User: The target is amantadine-binding protein, with this sequence: GSHMGDAQDKLKYLVKQLERALRELKKSLDELERSLEELEKNPSEDALVENNRLNVENNKIIVEVLRIILELAKASAKLA

The starting binder is this antibody Fv: VH: EVQLLESGGGLVQPGGSLRLSCAASGFISDPYDMMWVRQAPGKGLEWVSGISADSGLTVYADSVKGRFTISRDNSKNTLYLQMNSLRAEDTAVYYCAYEGLPPNSWRRRAIWGQGTMVTVSS VL: DIQMTQSPSTLSASVGDRVTITCRASQSIYNNLAWYQQKPGKAPKLLIYKADYLQSGVPSRFSGSGSGTEFTLTISSLQPDDFATYYCQQDSYPPTFGQGTKVEIK

Computed backbone of the complex, before any changes:
């Protein structure tokens, strides 16, 4: 029925959001890895601060990914 | 820099059909999402439809479900909106929008086209 | 659907003023909130996404804050280029926009 169709659309939208968040996470991790390489080659307080900032941003994206996974699980449980 | 150009708008009678195109040009290095958003004259913005980068998942606003179909041709970097059974309330400027990531950043880049006008009138 | 209510609907301000626009969601959207700027006859331009991330190329006088149901766009010192209509958009399903806030010259 119409409620089943709405629930399927919500799941599709959440999958789309998860795909986007995972692409963001991958690039955030790549940026963090480059920052760590720079810190190891040319230690400085500026490089350390930048590495720490990027680590915080990476963790924020991980939390976002986990929230979307939880929303997917909730939406899927309702269909069960 | 990615640029978007919409086309295919025009005047159509209620019950008619139109197909909108949105051509993306410029360098695109990573998967990207696209969507259609419309704006009736003097009104605010309304999301119409979206299509995901990775899986090709399509989603629609309730107001257009069953009447509109979003699709894309990645070989041409072109987004489409097939609009059937048009109604007066579909009258609006239709914008396409790109959402992607720069090659070396997780920070989103959003690009909108200039819009194409659709008028549904007797 | 999640309703987005902006306040005020219209705001008169002078160059140099601190401008604050509020957006309220009818249910929690976490930080899934974007701010757009639109000038007459032009496409919307993304300013802020995820409530407080500034889009590349957007001046630092723009900032966003909030989470859950209450969100704020702030312009710390209004410039002539900032007279426009501002929309919030939630990105939980389905995406919906606020009704807009027109910022006009006093």
């Amino acid at each position: 029925g119409s409620h089943m169709g709405d629930a399927q659309d919500k799941l599709k939208y959440l999958v789309k959001q998860l795909e986007r968040a995972l692409r963001e996470l991958k690039k955030s991790l790549d940026e963090l890895e480059r920052s760590l390489e720079e810190l190891e080659k040319n230690p400085s307080e500026d490089a350390l601060v930048e590495n720490n900032r990027l680590n915080v941003e990476n963790n924020k994206i991980i939390v976002e990914v986990l929230r979307i996974i939880l929303e997917l699980a909730k939406a899927s449980a309702k269909l069960a | 820099e990615v640029q978007l150009l919409e086309s295919g708008g025009g005047l159509v009678q209620p019950g008619g059909s139109l197909r909108l195109s949105c051509a993306a040009s410029g360098f695109i290095s990573d998967p990207y999402d696209m969507m259609w958003v419309r704006q009736a004259p003097g009104k605010g913005l309304e999301w119409v439809s979206g299509i995901s980068a990775d899986s090709g998942l399509t989603v629609y606003a309730d107001s257009v479900k069953g009447r509109f179909t979003i699709s894309r041709d990645n070989s041409k970097n072109t987004l489409y909106l097939q609009m059937n059974s048009l109604r007066a309330e579909d009258t609006a400027v239709y914008y396409c929008a790109y959402e992607g990531l720069p090659p070396n950043s997780w920070r989103r880049r959003a690009i909108w086209g200039q819009g194409t006008m659709v008028t549904v009138s007797s | 659907d999640i309703q987005m209510t902006q306040s005020p609907s219209t705001l008169s301000a002078s160059v140099g003023d601190r401008v604050t626009i509020t957006c309220r969601a009818s249910q929690s959207i976490y930080n899934n909130l974007a701010w757009y700027q639109q000038k007459p006859g032009k496409a919307p331009k993304l300013l802020i996404y995820k409530a407080d991330y500034l889009q590349s190329g957007v001046p630092s006088r723009f900032s966003g804050s909030g989470s859950g149901t209450e969100f704020t766009l702030t312009i710390s010192s209004l410039q002539p280029d900032d007279f426009a209509t501002y929309y919030c958009q939630q990105d939980s399903y389905p995406p919906t926009f606020g009704q807009g806030t027109k910022v006009e010259i006093k």

Expert: Every structure and binding outcome here is predicted, not measured.

User: Numbering sequentially along each chain, the first step is heavy Leu57Tyr in CDR-H2. What happens?

Expert: Predicted affinity decreases, so the starting design remains the incumbent, the best so far. Leucine rests against the target's Lys12 and Val15. Tyrosine keeps Lys12 but trades Val15 for Tyr13 and Lys16, while heavy Val59 loses touch with target Tyr13. The larger ring may crowd its neighbour.

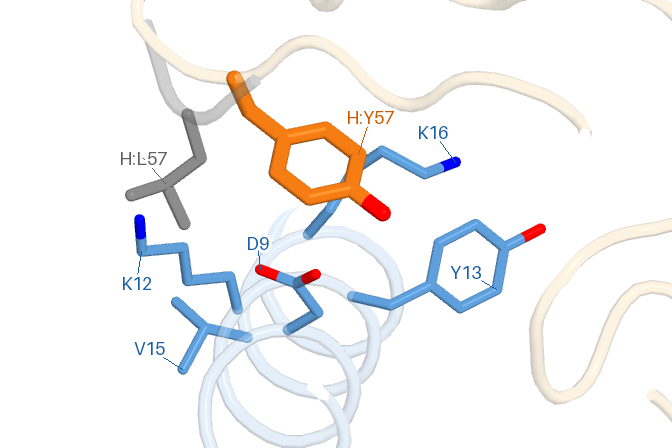
Heavy Leu57Tyr, with the old side chain gray, the new one orange, and target residues including Lys12, Tyr13, Val15 and Lys16 blue. These views use one predicted model apiece and draw its polar contacts as dashes; the discussion ignores those that don't recur across predictions.

User: What about heavy Asp33Pro in CDR-H1?

Expert: Predicted affinity decreases sharply. Aspartate forms salt bridges with the target's Lys16 and Arg23, whereas uncharged proline makes no lasting contact. Nearby, heavy Asp30 and Pro31 lose their hold on target Lys27 and Arg23, suggesting that proline also disturbs the loop's shape.

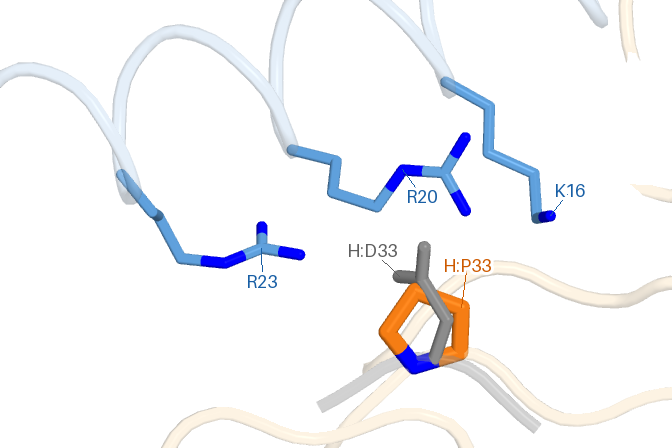
Heavy Asp33Pro with target Lys16, Arg20 and Arg23.

User: How does heavy Glu99Arg in CDR-H3 fare?

Expert: It brings a large decrease in predicted affinity. Glutamate lies against the target's Arg20 and pairs with its charge. Arginine would put two positive groups together, but the variant cannot be placed reliably on the target, so that repulsion is only an inference.

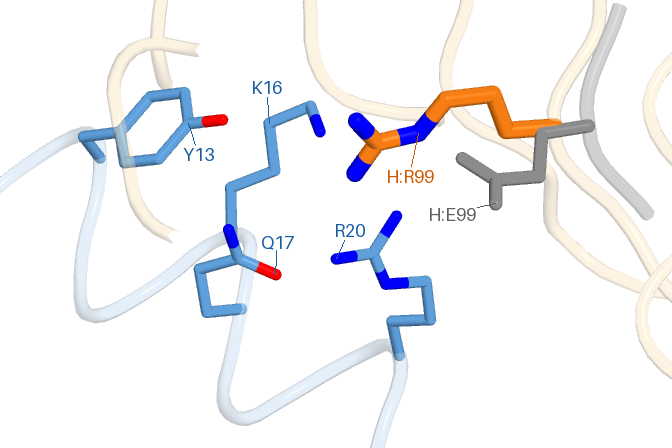
Heavy Glu99Arg overlaid on the incumbent's pose, with target Tyr13, Lys16, Gln17 and Arg20.

User: And light Tyr93Val in CDR-L3?

Expert: This substitution decreases predicted affinity. The tyrosine ring spreads across the target's Asp9, Lys10 and Tyr13, while valine reaches only Lys10 and seems too small to cover the patch. Elsewhere, heavy Arg108 loses its salt bridge to target Glu64.

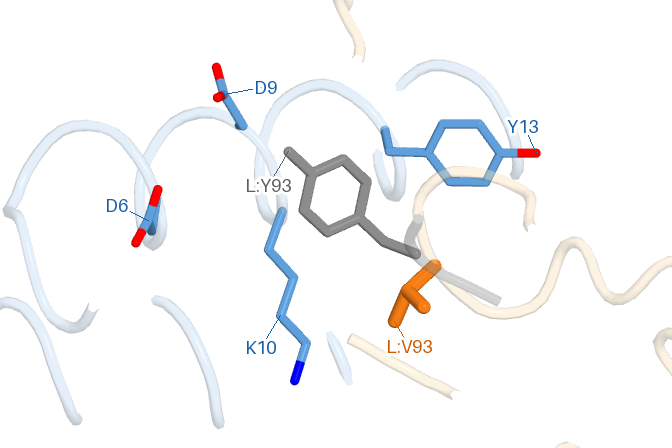
Light Tyr93Val with target Asp6, Asp9, Lys10 and Tyr13.

User: What does heavy Val59Leu do in CDR-H2?

Expert: Predicted affinity is essentially unchanged, and valine stays. Both side chains touch the target's Lys12 and Tyr13, and leucine extends to Asp9 as well. There appears to be room for a slightly longer hydrophobic group, but no reward for it.

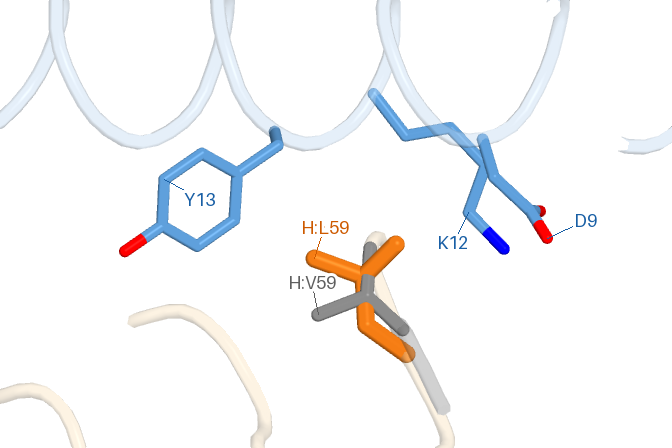
Heavy Val59Leu with target Asp9, Lys12 and Tyr13.

User: The next step is light Asn31Tyr in CDR-L1. What follows?

Expert: A decrease in predicted affinity. Asparagine hydrogen-bonds to the target's Arg67, and tyrosine finds no stable partner in its place. The salt bridge from heavy Arg108 to target Glu64 also disappears. A compact amide probably meets the arginine more easily than a long aromatic side chain does.

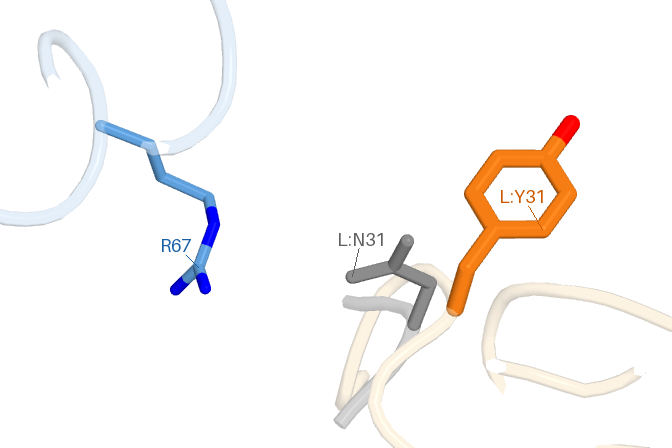
Light Asn31Tyr with target Arg67.

User: What comes of heavy Arg108Asp in CDR-H3?

Expert: Predicted affinity stays about level, so the incumbent keeps arginine. That residue bridges to the target's Glu24 and Glu64 but also sits against its positively charged Arg20. Aspartate holds none of these contacts. However, heavy Asp33 gains a salt bridge to target Arg20, and heavy Glu99 gains one to target Lys16. Those pairings, with relief of the repulsion, may offset the loss.

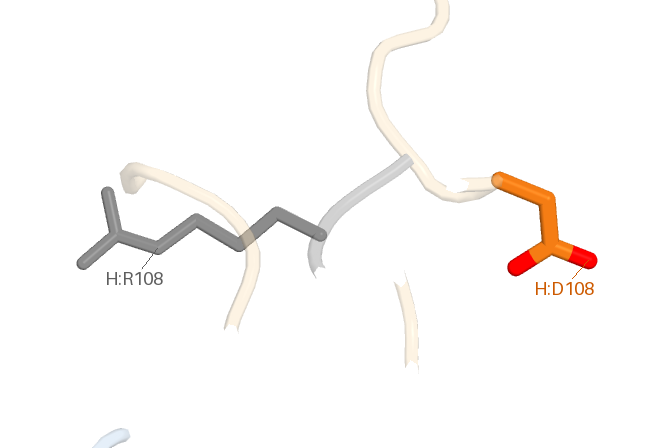
Heavy Arg108Asp, with the old binder overlaid on the new pose.

User: And heavy Ser52Lys in CDR-H2?

Expert: Predicted affinity decreases greatly. The small serine fits against the target's Lys16. No dependable binding arrangement emerges with lysine, which would plausibly bring both excess bulk and a repelling charge to that spot.

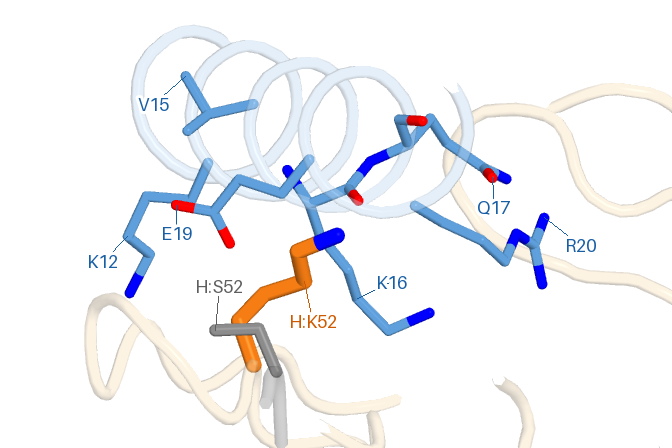
Heavy Ser52Lys overlaid on the incumbent's pose, with target residues including Lys12, Lys16, Glu19 and Arg20.

User: How about heavy Asp30Tyr in CDR-H1?

Expert: Here predicted affinity decreases. Aspartate lies beside the target's Lys27 and forms a salt bridge with it, while tyrosine makes no persistent contact. Heavy Trp106 also slips away from target Glu24 and Ser28. A neutral ring seems a poor replacement for the charge pair.

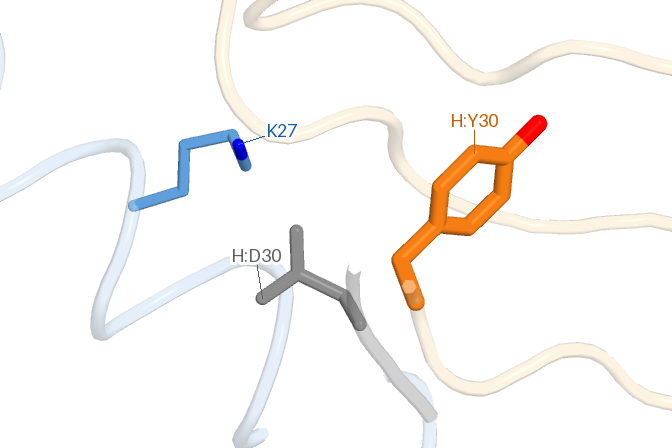
Heavy Asp30Tyr with target Lys27.

User: What is the effect of heavy Asn104Trp in CDR-H3?

Expert: There is a steep decrease in predicted affinity. Asparagine only grazes the target's Glu31 and Arg34, and the tryptophan variant's position on the target is uncertain. Such faint contacts do not explain the result, though the loop may be unable to accommodate so large a ring.

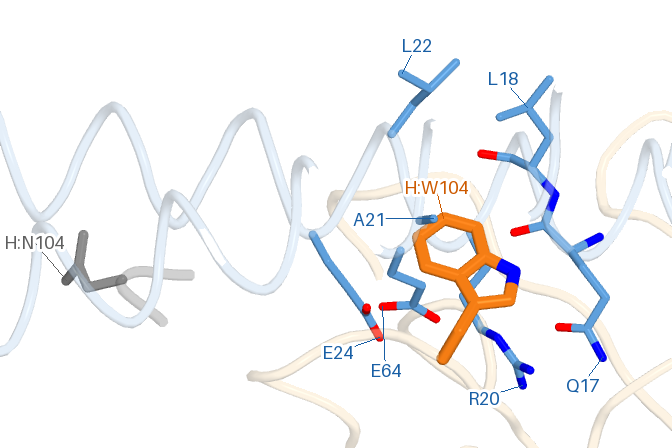
Heavy Asn104Trp overlaid on the incumbent's pose, with target residues including Gln17, Arg20, Glu24 and Glu64.

User: What happens with heavy Glu99Ala in CDR-H3?

Expert: Predicted affinity decreases by a wide margin. Alanine cannot make glutamate's salt bridge to target Arg20, and the complex has no trustworthy arrangement. Since a small neutral residue is very costly here, as arginine is, losing the acid is a likelier common cause than added bulk or repulsion.

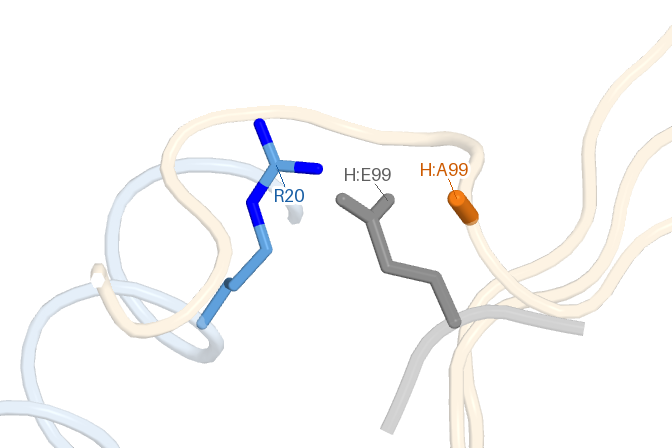
Heavy Glu99Ala overlaid on the incumbent's pose, with target Arg20.

User: And heavy Arg107Gln, in the same loop?

Expert: Predicted affinity hardly moves, and the starting design is still the incumbent. Arginine sits near the like-charged target Arg53, while glutamine has no regular partner. Removing that apparent repulsion earns nothing, perhaps because flexible side chains can already avoid each other.

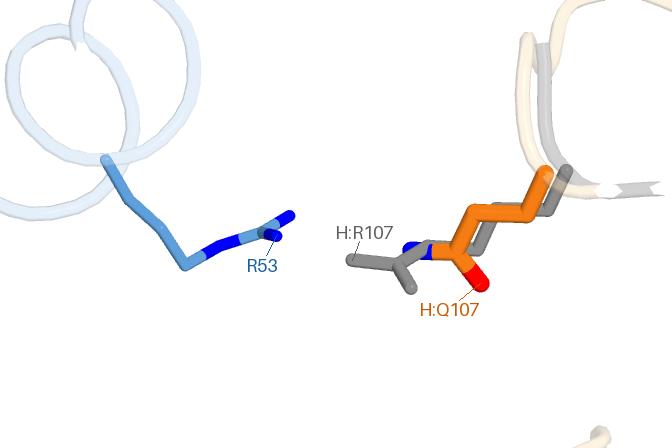
Heavy Arg107Gln with target Arg53.

User: What does heavy Pro102Ser do in CDR-H3?

Expert: Predicted affinity increases, and this variant becomes the incumbent. Proline merely brushes the target's Lys27, whereas serine engages it through a backbone hydrogen bond. Heavy Glu99 gains a salt bridge to target Lys16. Target Glu57 leaves light Tyr53, taking a hydrogen bond from heavy Trp106 and a salt bridge from heavy Arg107. Removing proline's rigid ring may let the loop settle more favorably.

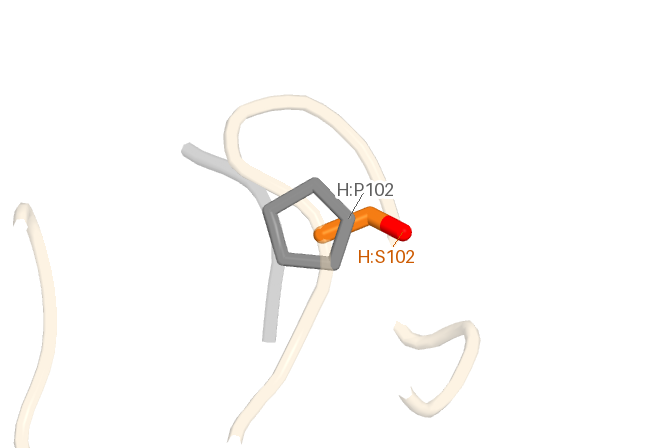
Close-up of heavy Pro102Ser.

User: On that background, how does heavy Leu101Tyr in CDR-H3 fare?

Expert: Predicted affinity is about the same, so leucine stays. It lies across the target's Arg23, Glu24 and Lys27, and tyrosine retains Glu24 and Lys27. Backbone hydrogen bonds from heavy Ser102 and Pro103 to target Lys27 vanish, while one appears between heavy Thr58 and target Lys12. The changes may roughly cancel.

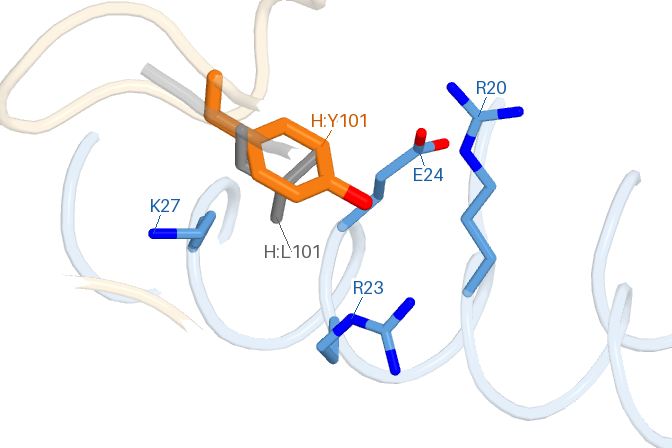
Heavy Leu101Tyr with target Arg20, Arg23, Glu24 and Lys27.

User: What about light Asn32Tyr in CDR-L1?

Expert: This step leaves predicted affinity much as it is, and is not carried forward. Asparagine has no consistent contact, while tyrosine leans on the target's Glu64. Meanwhile, target Glu57 returns to light Tyr53 and loses its bonds to heavy Trp106 and Arg107. The ring seems to fit without offering a net benefit.

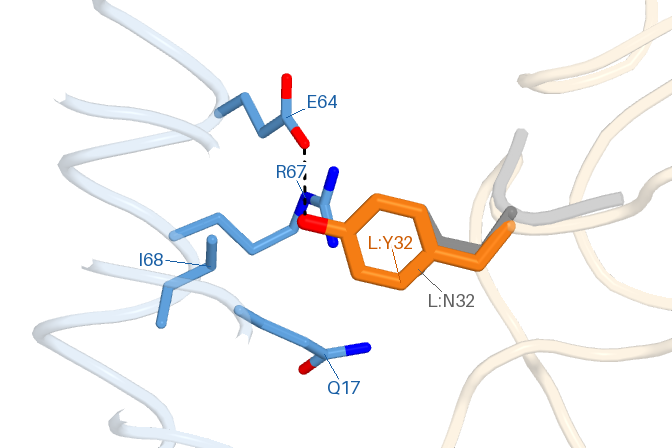
Light Asn32Tyr with target Gln17, Glu64, Arg67 and Ile68.

User: And heavy Ser102Gln in CDR-H3?

Expert: Predicted affinity holds roughly steady, and the incumbent keeps serine. Glutamine makes no lasting contact, and the backbone hydrogen bonds to target Lys27 are lost both here and at heavy Pro103. Since glutamine nevertheless matches serine, the earlier gain probably owes more to removing proline than to a particular hydrogen bond.

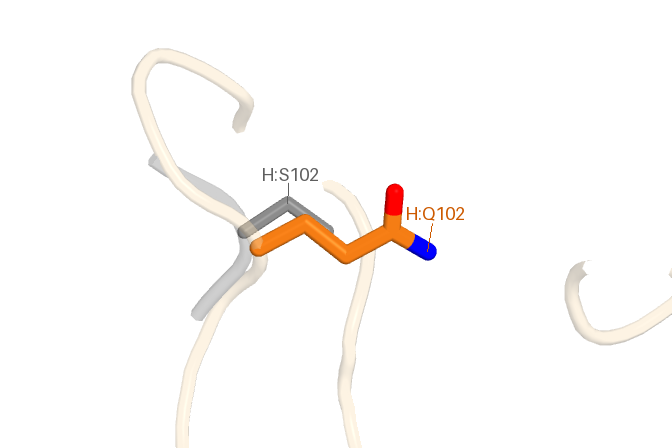
Close-up of heavy Ser102Gln.

User: What follows from heavy Arg108Ile in CDR-H3?

Expert: A large decrease in predicted affinity. Isoleucine gives up the salt bridges to target Glu24 and Glu64 and only skims target Arg20 and Glu24. Heavy Pro103 and Trp106 lose hydrogen bonds too. Aspartate is tolerated here on the starting background, so the missing bridges are unlikely to be the whole explanation. A hydrophobic group may suit these charged surroundings poorly, and no compensating pairs form.

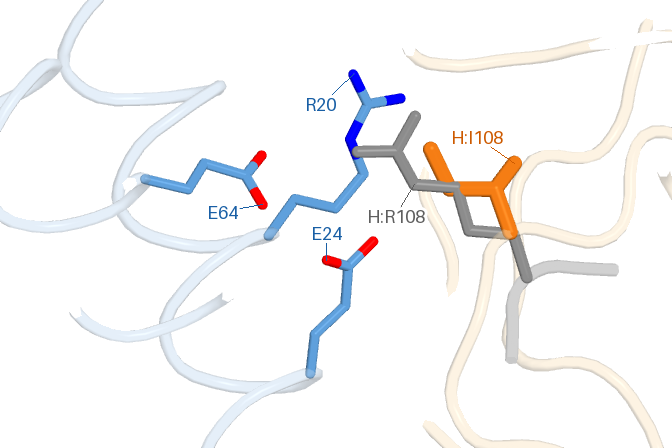
Heavy Arg108Ile with target Arg20, Glu24 and Glu64.

User: How does heavy Ser55Gly in CDR-H2 fare?

Expert: It increases predicted affinity and joins the incumbent. Serine hydrogen-bonds to target Glu19 in the starting design, but by now has no stable contact, and neither does glycine. Neighbouring heavy Leu57 gains contact with target Lys16, while heavy Glu99 loses its bridge to that lysine and light Asp91 loses hydrogen bonds to target Tyr13 and Gln17. The contacts do not clearly explain the gain, though glycine may ease the loop's turn.

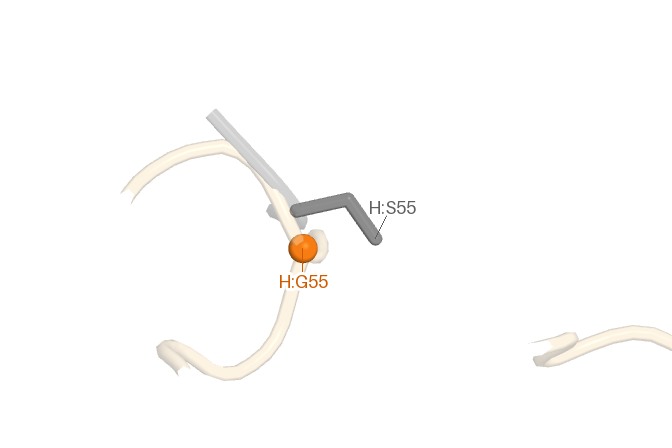
Close-up of heavy Ser55Gly.

User: Which design is best overall?

Expert: The one carrying heavy Pro102Ser and heavy Ser55Gly. Its predicted affinity is far above that of the starting design, and its interface is modelled with confidence.

Its sequence is: VH: EVQLLESGGGLVQPGGSLRLSCAASGFISDPYDMMWVRQAPGKGLEWVSGISADGGLTVYADSVKGRFTISRDNSKNTLYLQMNSLRAEDTAVYYCAYEGLSPNSWRRRAIWGQGTMVTVSS VL: DIQMTQSPSTLSASVGDRVTITCRASQSIYNNLAWYQQKPGKAPKLLIYKADYLQSGVPSRFSGSGSGTEFTLTISSLQPDDFATYYCQQDSYPPTFGQGTKVEIK

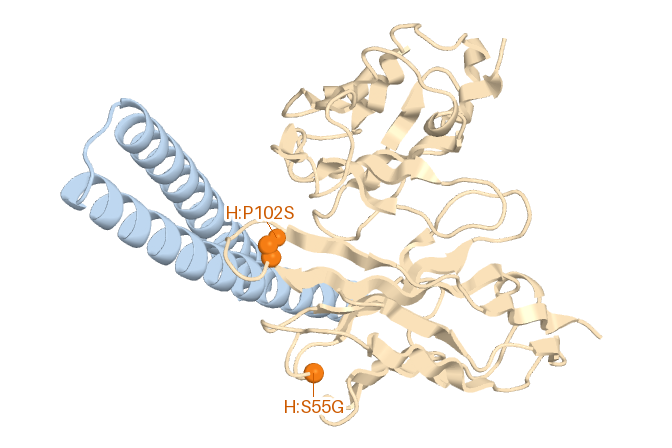
The whole final complex, with the target pale blue, the binder pale orange, and heavy Ser55Gly and Pro102Ser marked by orange spheres.

User: What does this target want from a binder?

Expert: The predictions favor acids facing the basic residues on its helices: heavy Asp30 for target Lys27, and heavy Asp33 for target Lys16 and Arg23. They also favor keeping heavy Glu99, although in the final model it has no steady contact and target Arg20 pairs with light Asp91. The target's acidic Glu24 and Glu64 meet light Lys50 and heavy Arg108, where aspartate is tolerated but isoleucine is not.

For packing, they favor a broad ring at light 93, leucine over tyrosine at heavy 57, valine or leucine at heavy 59, and leucine or tyrosine at heavy 101. Heavy Trp106 covers target Glu24, Lys27, Ser28 and Ile61, though no step tests it, light Lys50 or light Asp91.

The predicted gains come from loop positions with little direct contact: glycine at heavy 55, and a polar residue in place of proline at heavy 102. The predictions argue against removing the heavy-chain acids above, and against bulky replacements for heavy Ser52, heavy Asn104 or light Asn31.